Reading a Nanobody Interface, Edit by Edit

The target is 4-carboxymuconolactone decarboxylase from Streptomycetaceae: MHTFGDSWTRTALSTHDRSLVSVAIAATLGAFEPLRGQLRIALNNGVTRDEIVDLFIHLAAYAGAARAFETYQVALSVFAENTSSNPVESA

The starting binder is a 117-residue nanobody: QVQLQESGGGLVQPGGSLRLSCAASGFISKETRMRWYRQAPGEEREFVAFIFDLFGYINYADSVKGRFTISRDNGKNTLYLQMNSLKPEDTAVYFCVARLGLRPGSWGQGTQVTVSS

The two are predicted to dock like this:
């Protein structure tokens, strides 16, 4: 795994915390496909759904509610990848 | 499974106001997306207003912007729609909808709003 390779070998931030930072950056930038990838990586690294939801609540306060909601829809779709239920309707 | 009950509909003159309420029988968290829809006879249901309390995010259909206001009572199980400057074209049955995550939405029974002279 060589995504931003030098930063990921450092230990002052855990892999879990770096995953949250990566999700926050992608969400703030509105980079939907990179965000989708970072969310999958975060879940694989043990970040929980509740932690991701708290991240988006925090993001709404600092990057704006519209941007947070827009990118939160990506998180809902990633959470649902193991289900056949109806897709999330966008606002 | 939450149950929703709308109230506050009625007959009102053009230019008048009504306040609709939607009471939920179960818990409604801030993660629950709440919407108002309306349906005139013989027409498809039309989006009216949306609130997502978790982020403080509100959105309206263009046809009602500036006239209608959606709100929730401070974490209580009640959704409101304040309707001002009502027009005959606002005549419809109004439904509230609650959706948690990717589950199918729960719909109320509807309340009739009639705007006529």
């Amino acid at each position: 795994m060589h995504t931003f390779g030098d930063s990921w070998t450092r230990t002052a931030l855990s892999t879990h915390d770096r995953s949250l930072v990566s999700v926050a950056i992608a969400a703030t930038l509105g980079a939907f496909e990179p965000l989708r990838g970072q969310l999958r990586i975060a879940l694989n690294n043990g970040v929980t759904r509740d932690e991701i939801v708290d991240l988006f609540i925090h993001l709404a306060a600092y990057a704006g509610a519209a941007r947070a909601f827009e990118t939160y829809q990506v998180a809902l779709s990633v959470f649902a990848e193991n289900t056949s239920s109806n897709p999330v309707e966008s606002a | 499974q939450v149950q929703l009950q709308e109230s506050g509909g009625g007959l009102v003159q053009p230019g008048g106001s009504l306040r609709l309420s939607c009471a939920a029988s179960g818990f409604i968290s801030k993660e629950t997306r709440m919407r108002w829809y309306r349906q005139a006879p013989g027409e498809e249901r039309e989006f009216v207003a949306f609130i997502f309390d978790l982020f403080g995010y509100i959105n309206y259909a263009d046809s009602v912007k500036g006239r209608f206001t959606i709100s929730r009572d401070n974490g209580k199980n009640t959704l409101y729609l304040q309707m001002n400057s009502l027009k005959p074209e606002d005549t419809a049955v109004y439904f509230c909808v609650a959706r948690l995550g990717l589950r199918p939405g729960s719909w109320g029974q509807g309340t009739q709003v009639t705007v006529s002279s």

Every structure and binding outcome here is computed, not measured. Numbering runs sequentially along each chain, with no antibody scheme.

The site is a helical, largely hydrophobic surface. In the binder's CDR2 loop, F55 nestles among target F56, I57, A60, A68, F69 and Y72. Binder R33, F50, F52 and Y57 also meet target F69, while binder L54 rests on target I57. In CDR1, E31 forms a salt bridge with target R49, and in CDR3, L102 leans on target L76. Each step edits the working design, meaning the best binder so far.

Q: If E31L/F55L goes into the binder, is the complex more or less stable?

A: Less stable, by prediction. Leucine cannot replace E31's salt bridge to target R49, and it probably fills the hollow beside target F69 less fully than F55's ring. The variant has no reliable pose, so neither edit can be singled out.

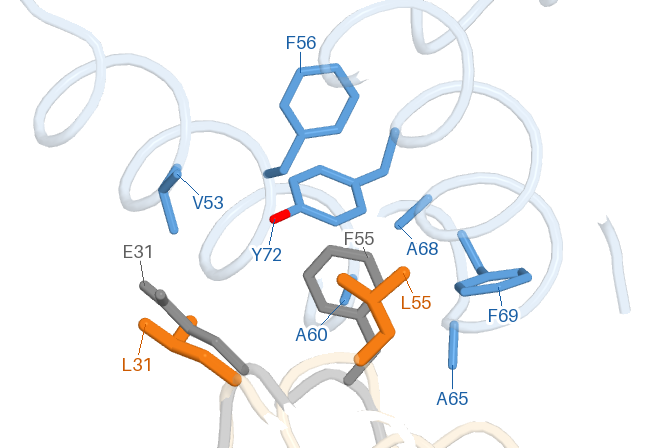
F55L/E31L laid onto the earlier pose, with old side chains gray, new ones orange, and target residues, including F56, F69 and Y72, blue. These views use one predicted model apiece and draw its polar contacts as dashes; the text follows the consensus of the predictions, so the two can differ.

Q: How does E31W/F50L/L54E rate as a change to binding?

A: Very harmful, the prediction says. F50's ring against target F69 and E31's charge both go, and an acid replaces the leucine on target I57. Burying that carboxylate would plausibly be costly, though the new contacts are uncertain.

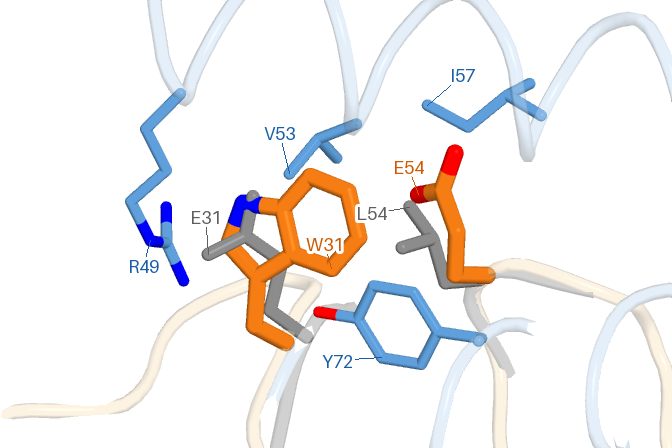
L54E/E31W over the earlier pose, with target R49, V53 and I57.

Q: Is F55Y/G56W worth synthesizing for tighter binding?

A: No, it is expected to bind far worse. Tyrosine brings a hydroxyl into F55's nonpolar surroundings, and tryptophan replaces a glycine that only grazes target A65. Crowding is a reasonable guess, with no dependable structure to confirm it.

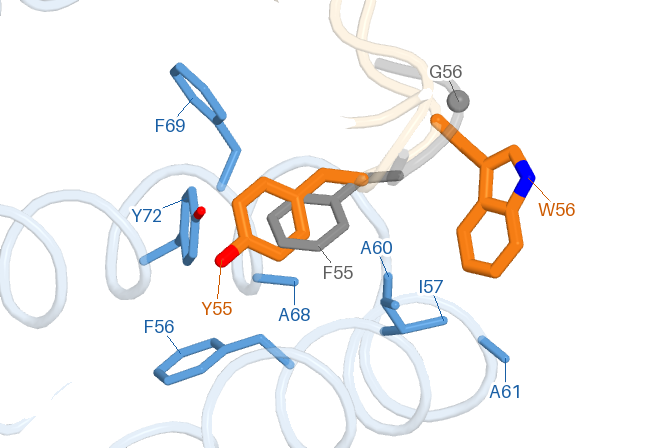
F55Y/G56W over the earlier pose, with target F56, A60 and F69.

Q: Is weaker binding expected from R35D/F50V/Y57I?

A: Yes, much weaker binding is predicted, with no settled pose. Binder F50 and Y57 both touch target F69, and Y57 also covers target A65 and A66. Short branched chains probably cannot span that surface. The charge reversal at binder 35 affects a residue without a steady contact.

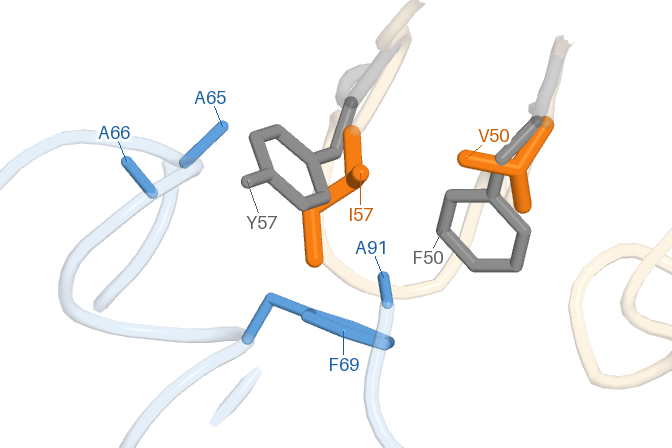
Y57I/F50V over the earlier pose, with target A65, A66 and F69.

Q: Is the binder improved by E31Y/R99Y/G101N/L102I?

A: It appears not; predicted binding worsens sharply. The partner of target R49 loses its charge, and the leucine on target L76 changes shape. Binder R99 and G101 have no stable contacts, and without a trustworthy pose the cause stays open.

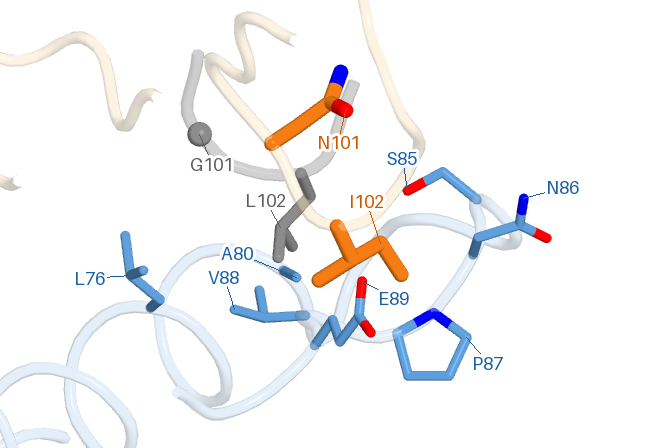
L102I/G101N over the earlier pose, with target L76 and A80.

Q: Compared with the working design, does R35A/R99Y bind better?

A: No, computed binding declines steeply, and the pose becomes uncertain. Neither arginine holds the target steadily, so contacts do not explain this. An effect on the binder's own loops is possible.

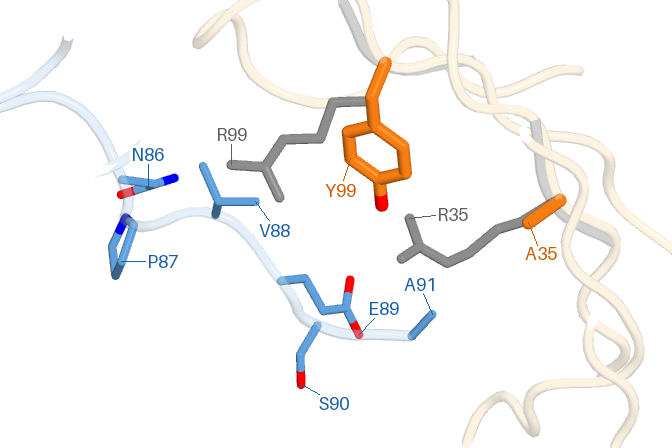
R99Y/R35A over the earlier pose, with target N86 through A91.

Q: Does E31N/R35K/L54N/L102R make the complex more or less stable?

A: Far less stable, as modelled. Binder L54 and L102 offer nonpolar surfaces to target I57 and L76, which asparagine and arginine probably suit poorly. The charge facing target R49 also goes, while R35K is conservative. No convincing arrangement emerges.

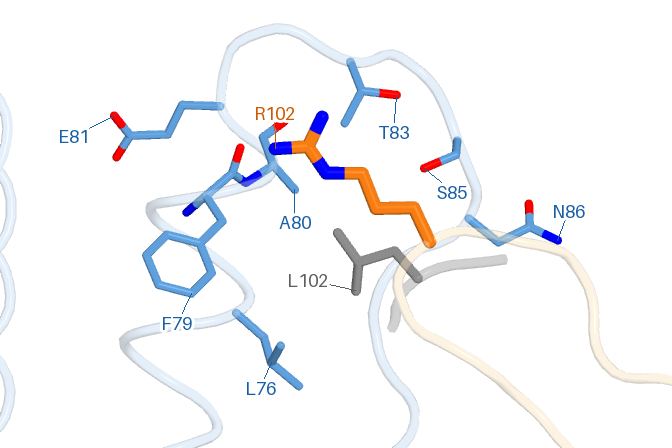
L102R over the earlier pose, with target L76, F79 and A80.

Q: How should we rate R33I/Y57F/R99S/L102G?

A: Strongly harmful to predicted binding. Binder R33 and Y57, both against target F69, lose their polar ends, and glycine removes the side chain on target L76. Glycine and serine might also loosen CDR3, but the pose is too doubtful to tell.

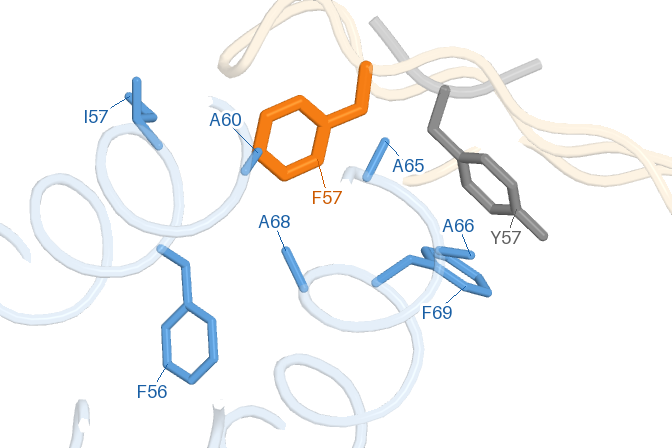
Y57F with target A65, A66 and F69.

Q: With tighter binding as the goal, is F55R/G101F/L102P worth making?

A: No, it is predicted to bind much worse, in no definite orientation. Arginine likely clashes with the nonpolar character of F55's hollow. In CDR3, losing a glycine and putting proline opposite target L76 could also distort the backbone.

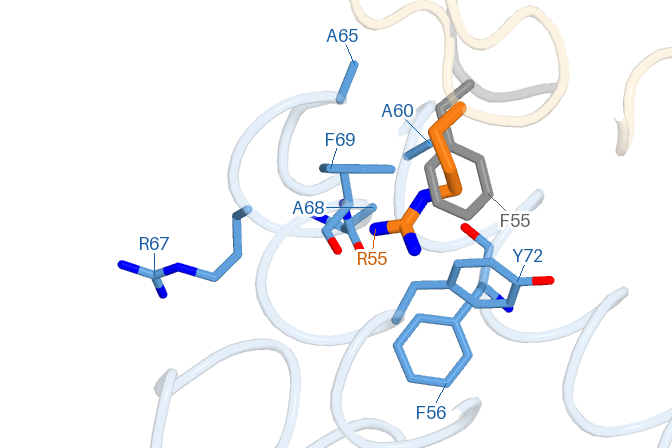
F55R over the earlier pose, with target F56, F69 and Y72.

Q: Should we expect F52Y/L54S/F55A/G56A to bind less well?

A: Yes, far weaker binding is expected. Serine and alanine remove most of the bulk that binder L54 and F55 press against target I57 and its neighbours, while the ring on target F69 and Y72 gains a hydroxyl. Lost packing is the likely cost, though the new contacts are unresolved.

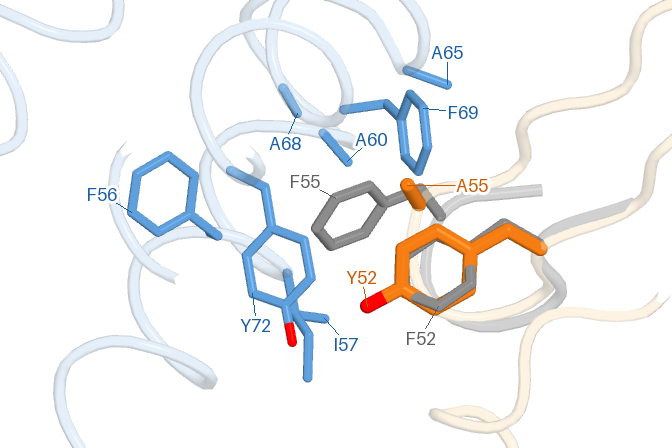
F55A/F52Y over the earlier pose, with target I57, F69 and Y72.

Q: Does E31G/R35K/R99A improve this binder?

A: It appears so; predicted binding is better, and this replaces the start as the working design. G31 gives up the salt bridge to target R49, so that bridge is evidently dispensable here. Binder positions 35 and 99 lack steady contacts both before and after. The pose shifts, but the edited residues' contacts do not explain the gain.

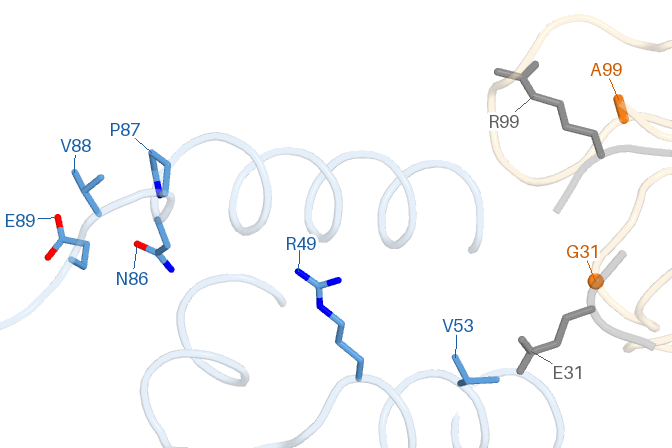
E31G/R99A with target R49, V53 and N86 through E89.

Q: Set beside the working design, does F50I/F55G/Y57F/G101E show improved binding?

A: No, modelled binding falls greatly, leaving no clear pose. Glycine would leave F55's hollow empty, and isoleucine removes another ring from target F69. Binder Y57 loses its hydroxyl, and an acid replaces the glycine that brushes target L76. The missing rings are plausible culprits.

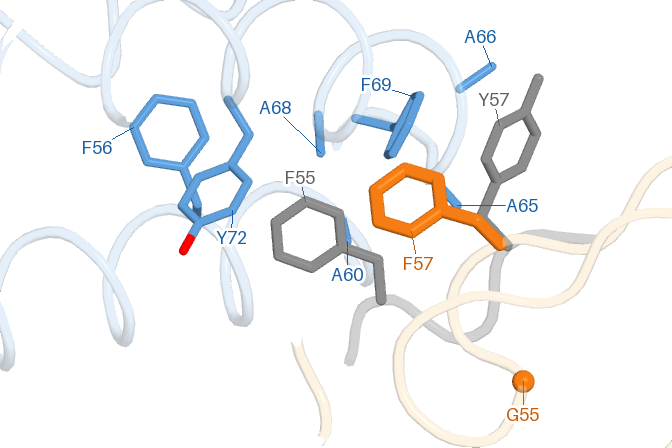
Y57F/F55G over the earlier pose, with target A65, F69 and Y72.

Q: With F50Q/L54I/F55D/L102D, would the complex be more or less stable?

A: Much less stable, the computation suggests. Glutamine replaces a ring on target F69, and aspartates take over F55's hollow and L102's place against target L76 and S77. Only the residue facing target I57 stays hydrophobic. The pose is unreliable, but stripping water from those polar groups is probably expensive.

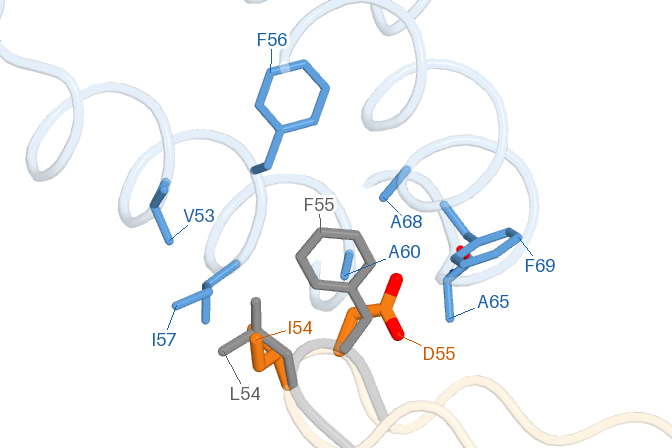
F55D/L54I over the earlier pose, with target F56, I57 and F69.

Q: How does G31E/R33A/K35R/G56A rate?

A: Beneficial, by prediction, and it becomes the working design. Restored E31 regains target R49 and now also hydrogen bonds to target Y72 and lies against it. Binder A33 keeps contact with target F69, which R35 now skims, and A56 loses glycine's faint touch on target A65. Elsewhere, binder L54 gains target V53, while L102 leaves target L76 and sits on target Q73. The richer E31 contacts may help, but no edit is isolated.

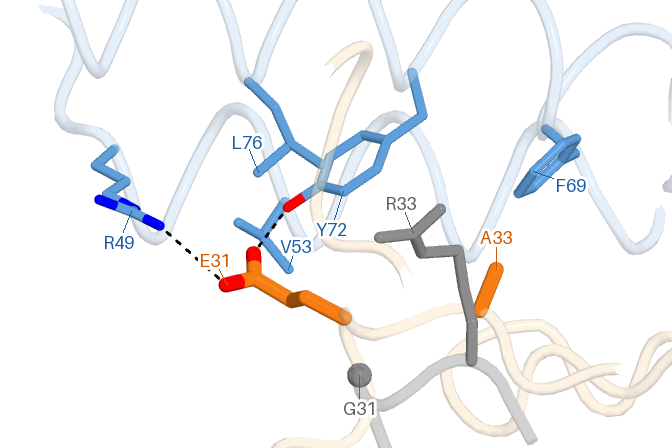
G31E/R33A with target R49, F69 and Y72.

Q: Would A33L/R35G/L54A be worth synthesizing for a tighter complex?

A: No, its predicted binding is far worse, and its placement unclear. Binder L54 spans target V53, I57 and Y72, which alanine probably cannot do. Near target F69, leucine adds bulk at binder 33, while glycine at 35 might weaken the binder's own structure.

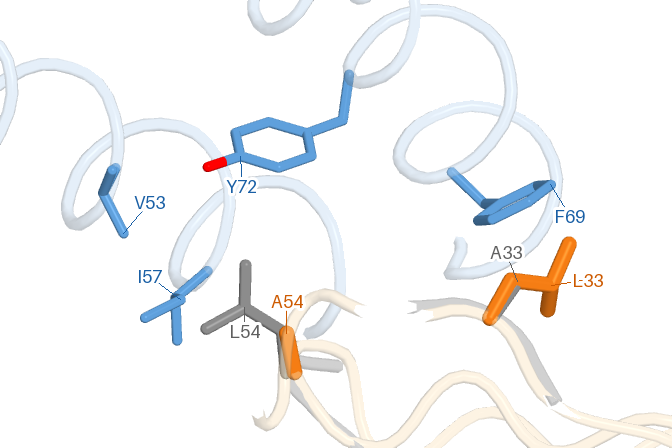
L54A/A33L over the earlier pose, with target V53, I57 and F69.

Q: Is F50Y/L54T/L102M predicted to bind less well than the working design?

A: Yes, a large loss is expected, with no firm pose. Threonine is shorter and more polar than leucine, likely a poor match for target V53 and I57. A hydroxyl near target F69 and a flexible methionine opposite target Q73 could also contribute.

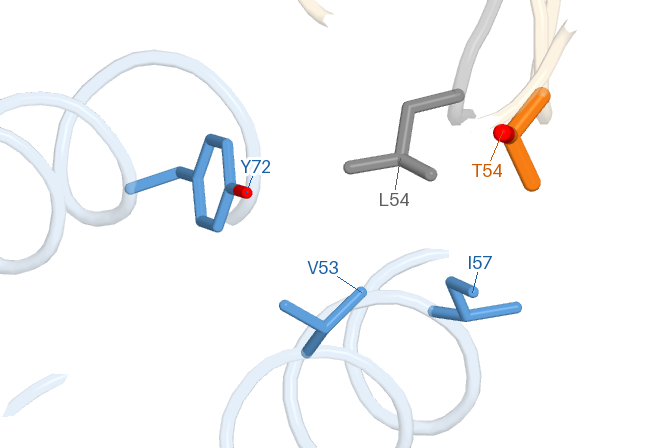
L54T with target V53, I57 and Y72.

Q: Is the binder improved by E31K/F52V/L100Y/L102F?

A: It appears not; computed binding worsens greatly. Lysine would face target R49 with a like charge, and valine removes the ring on target F69 and Y72. Bulkier aromatics also replace the leucines near target L76 and Q73. With the pose in doubt, repulsion and poor fit remain inferences.

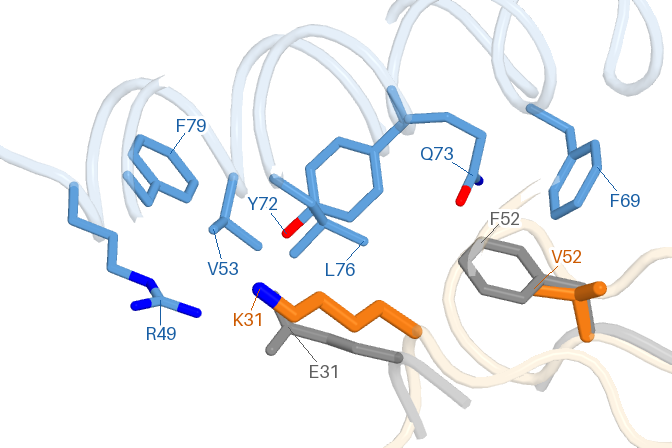
E31K/F52V over the earlier pose, with target R49, F69 and Y72.

Q: Against the working design, has binding improved in the D53E/L102H version?

A: Yes, predicted binding has improved, and both edits are kept. Histidine retains leucine's contact with target Q73 and adds target V74, while binder L100 settles onto target L76. A compact polar ring may suit this mixed patch. Binder 53 has no steady contact in either form, though an indirect contribution is possible.

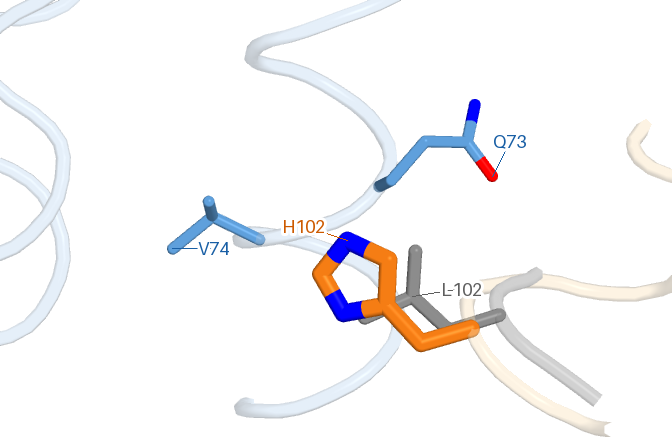
L102H with target Q73 and V74.

That variant is the best design overall: QVQLQESGGGLVQPGGSLRLSCAASGFISKETAMRWYRQAPGEEREFVAFIFELFAYINYADSVKGRFTISRDNGKNTLYLQMNSLKPEDTAVYFCVAALGHRPGSWGQGTQVTVSS

It differs from the start by R33A/D53E/G56A/R99A/L102H and is predicted to bind far better, with moderate confidence in the modelled interface.

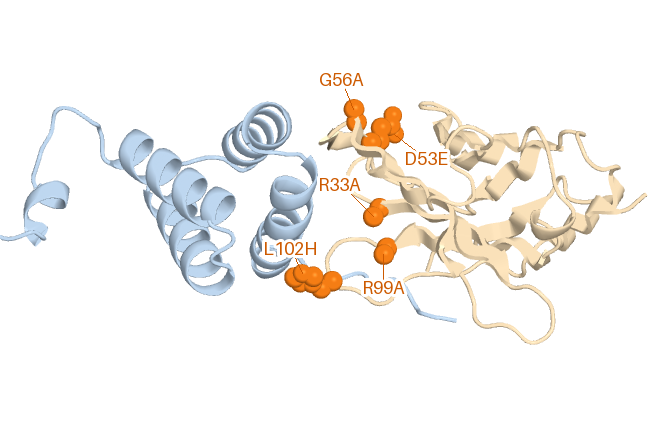
The whole final complex, with the target pale blue, the binder pale orange, and side chains that differ from the start as orange spheres.

The predictions favor, above all, a hydrophobic CDR2 face. Binder F55 fills the hollow, F50, F52 and Y57 gather their rings around target F69, and L54 covers target V53, I57 and Y72. Every step that alters one of these five fares worse, though always in company with other edits.

Around that core, they favor glutamate at binder 31, reaching target R49 and Y72, although one improved design does without it. Alanine suffices at binder 33, 56 and 99. In CDR3, the favored arrangement has L100 on target L76, the G101 backbone hydrogen bonded to target Q73, and H102 against target Q73 and V74.

They argue against charged, more polar or smaller side chains in the CDR2 core, and against a positive charge at binder 31. Every variant without arginine or lysine at binder 35 also fares badly, so even a residue with little target contact deserves caution.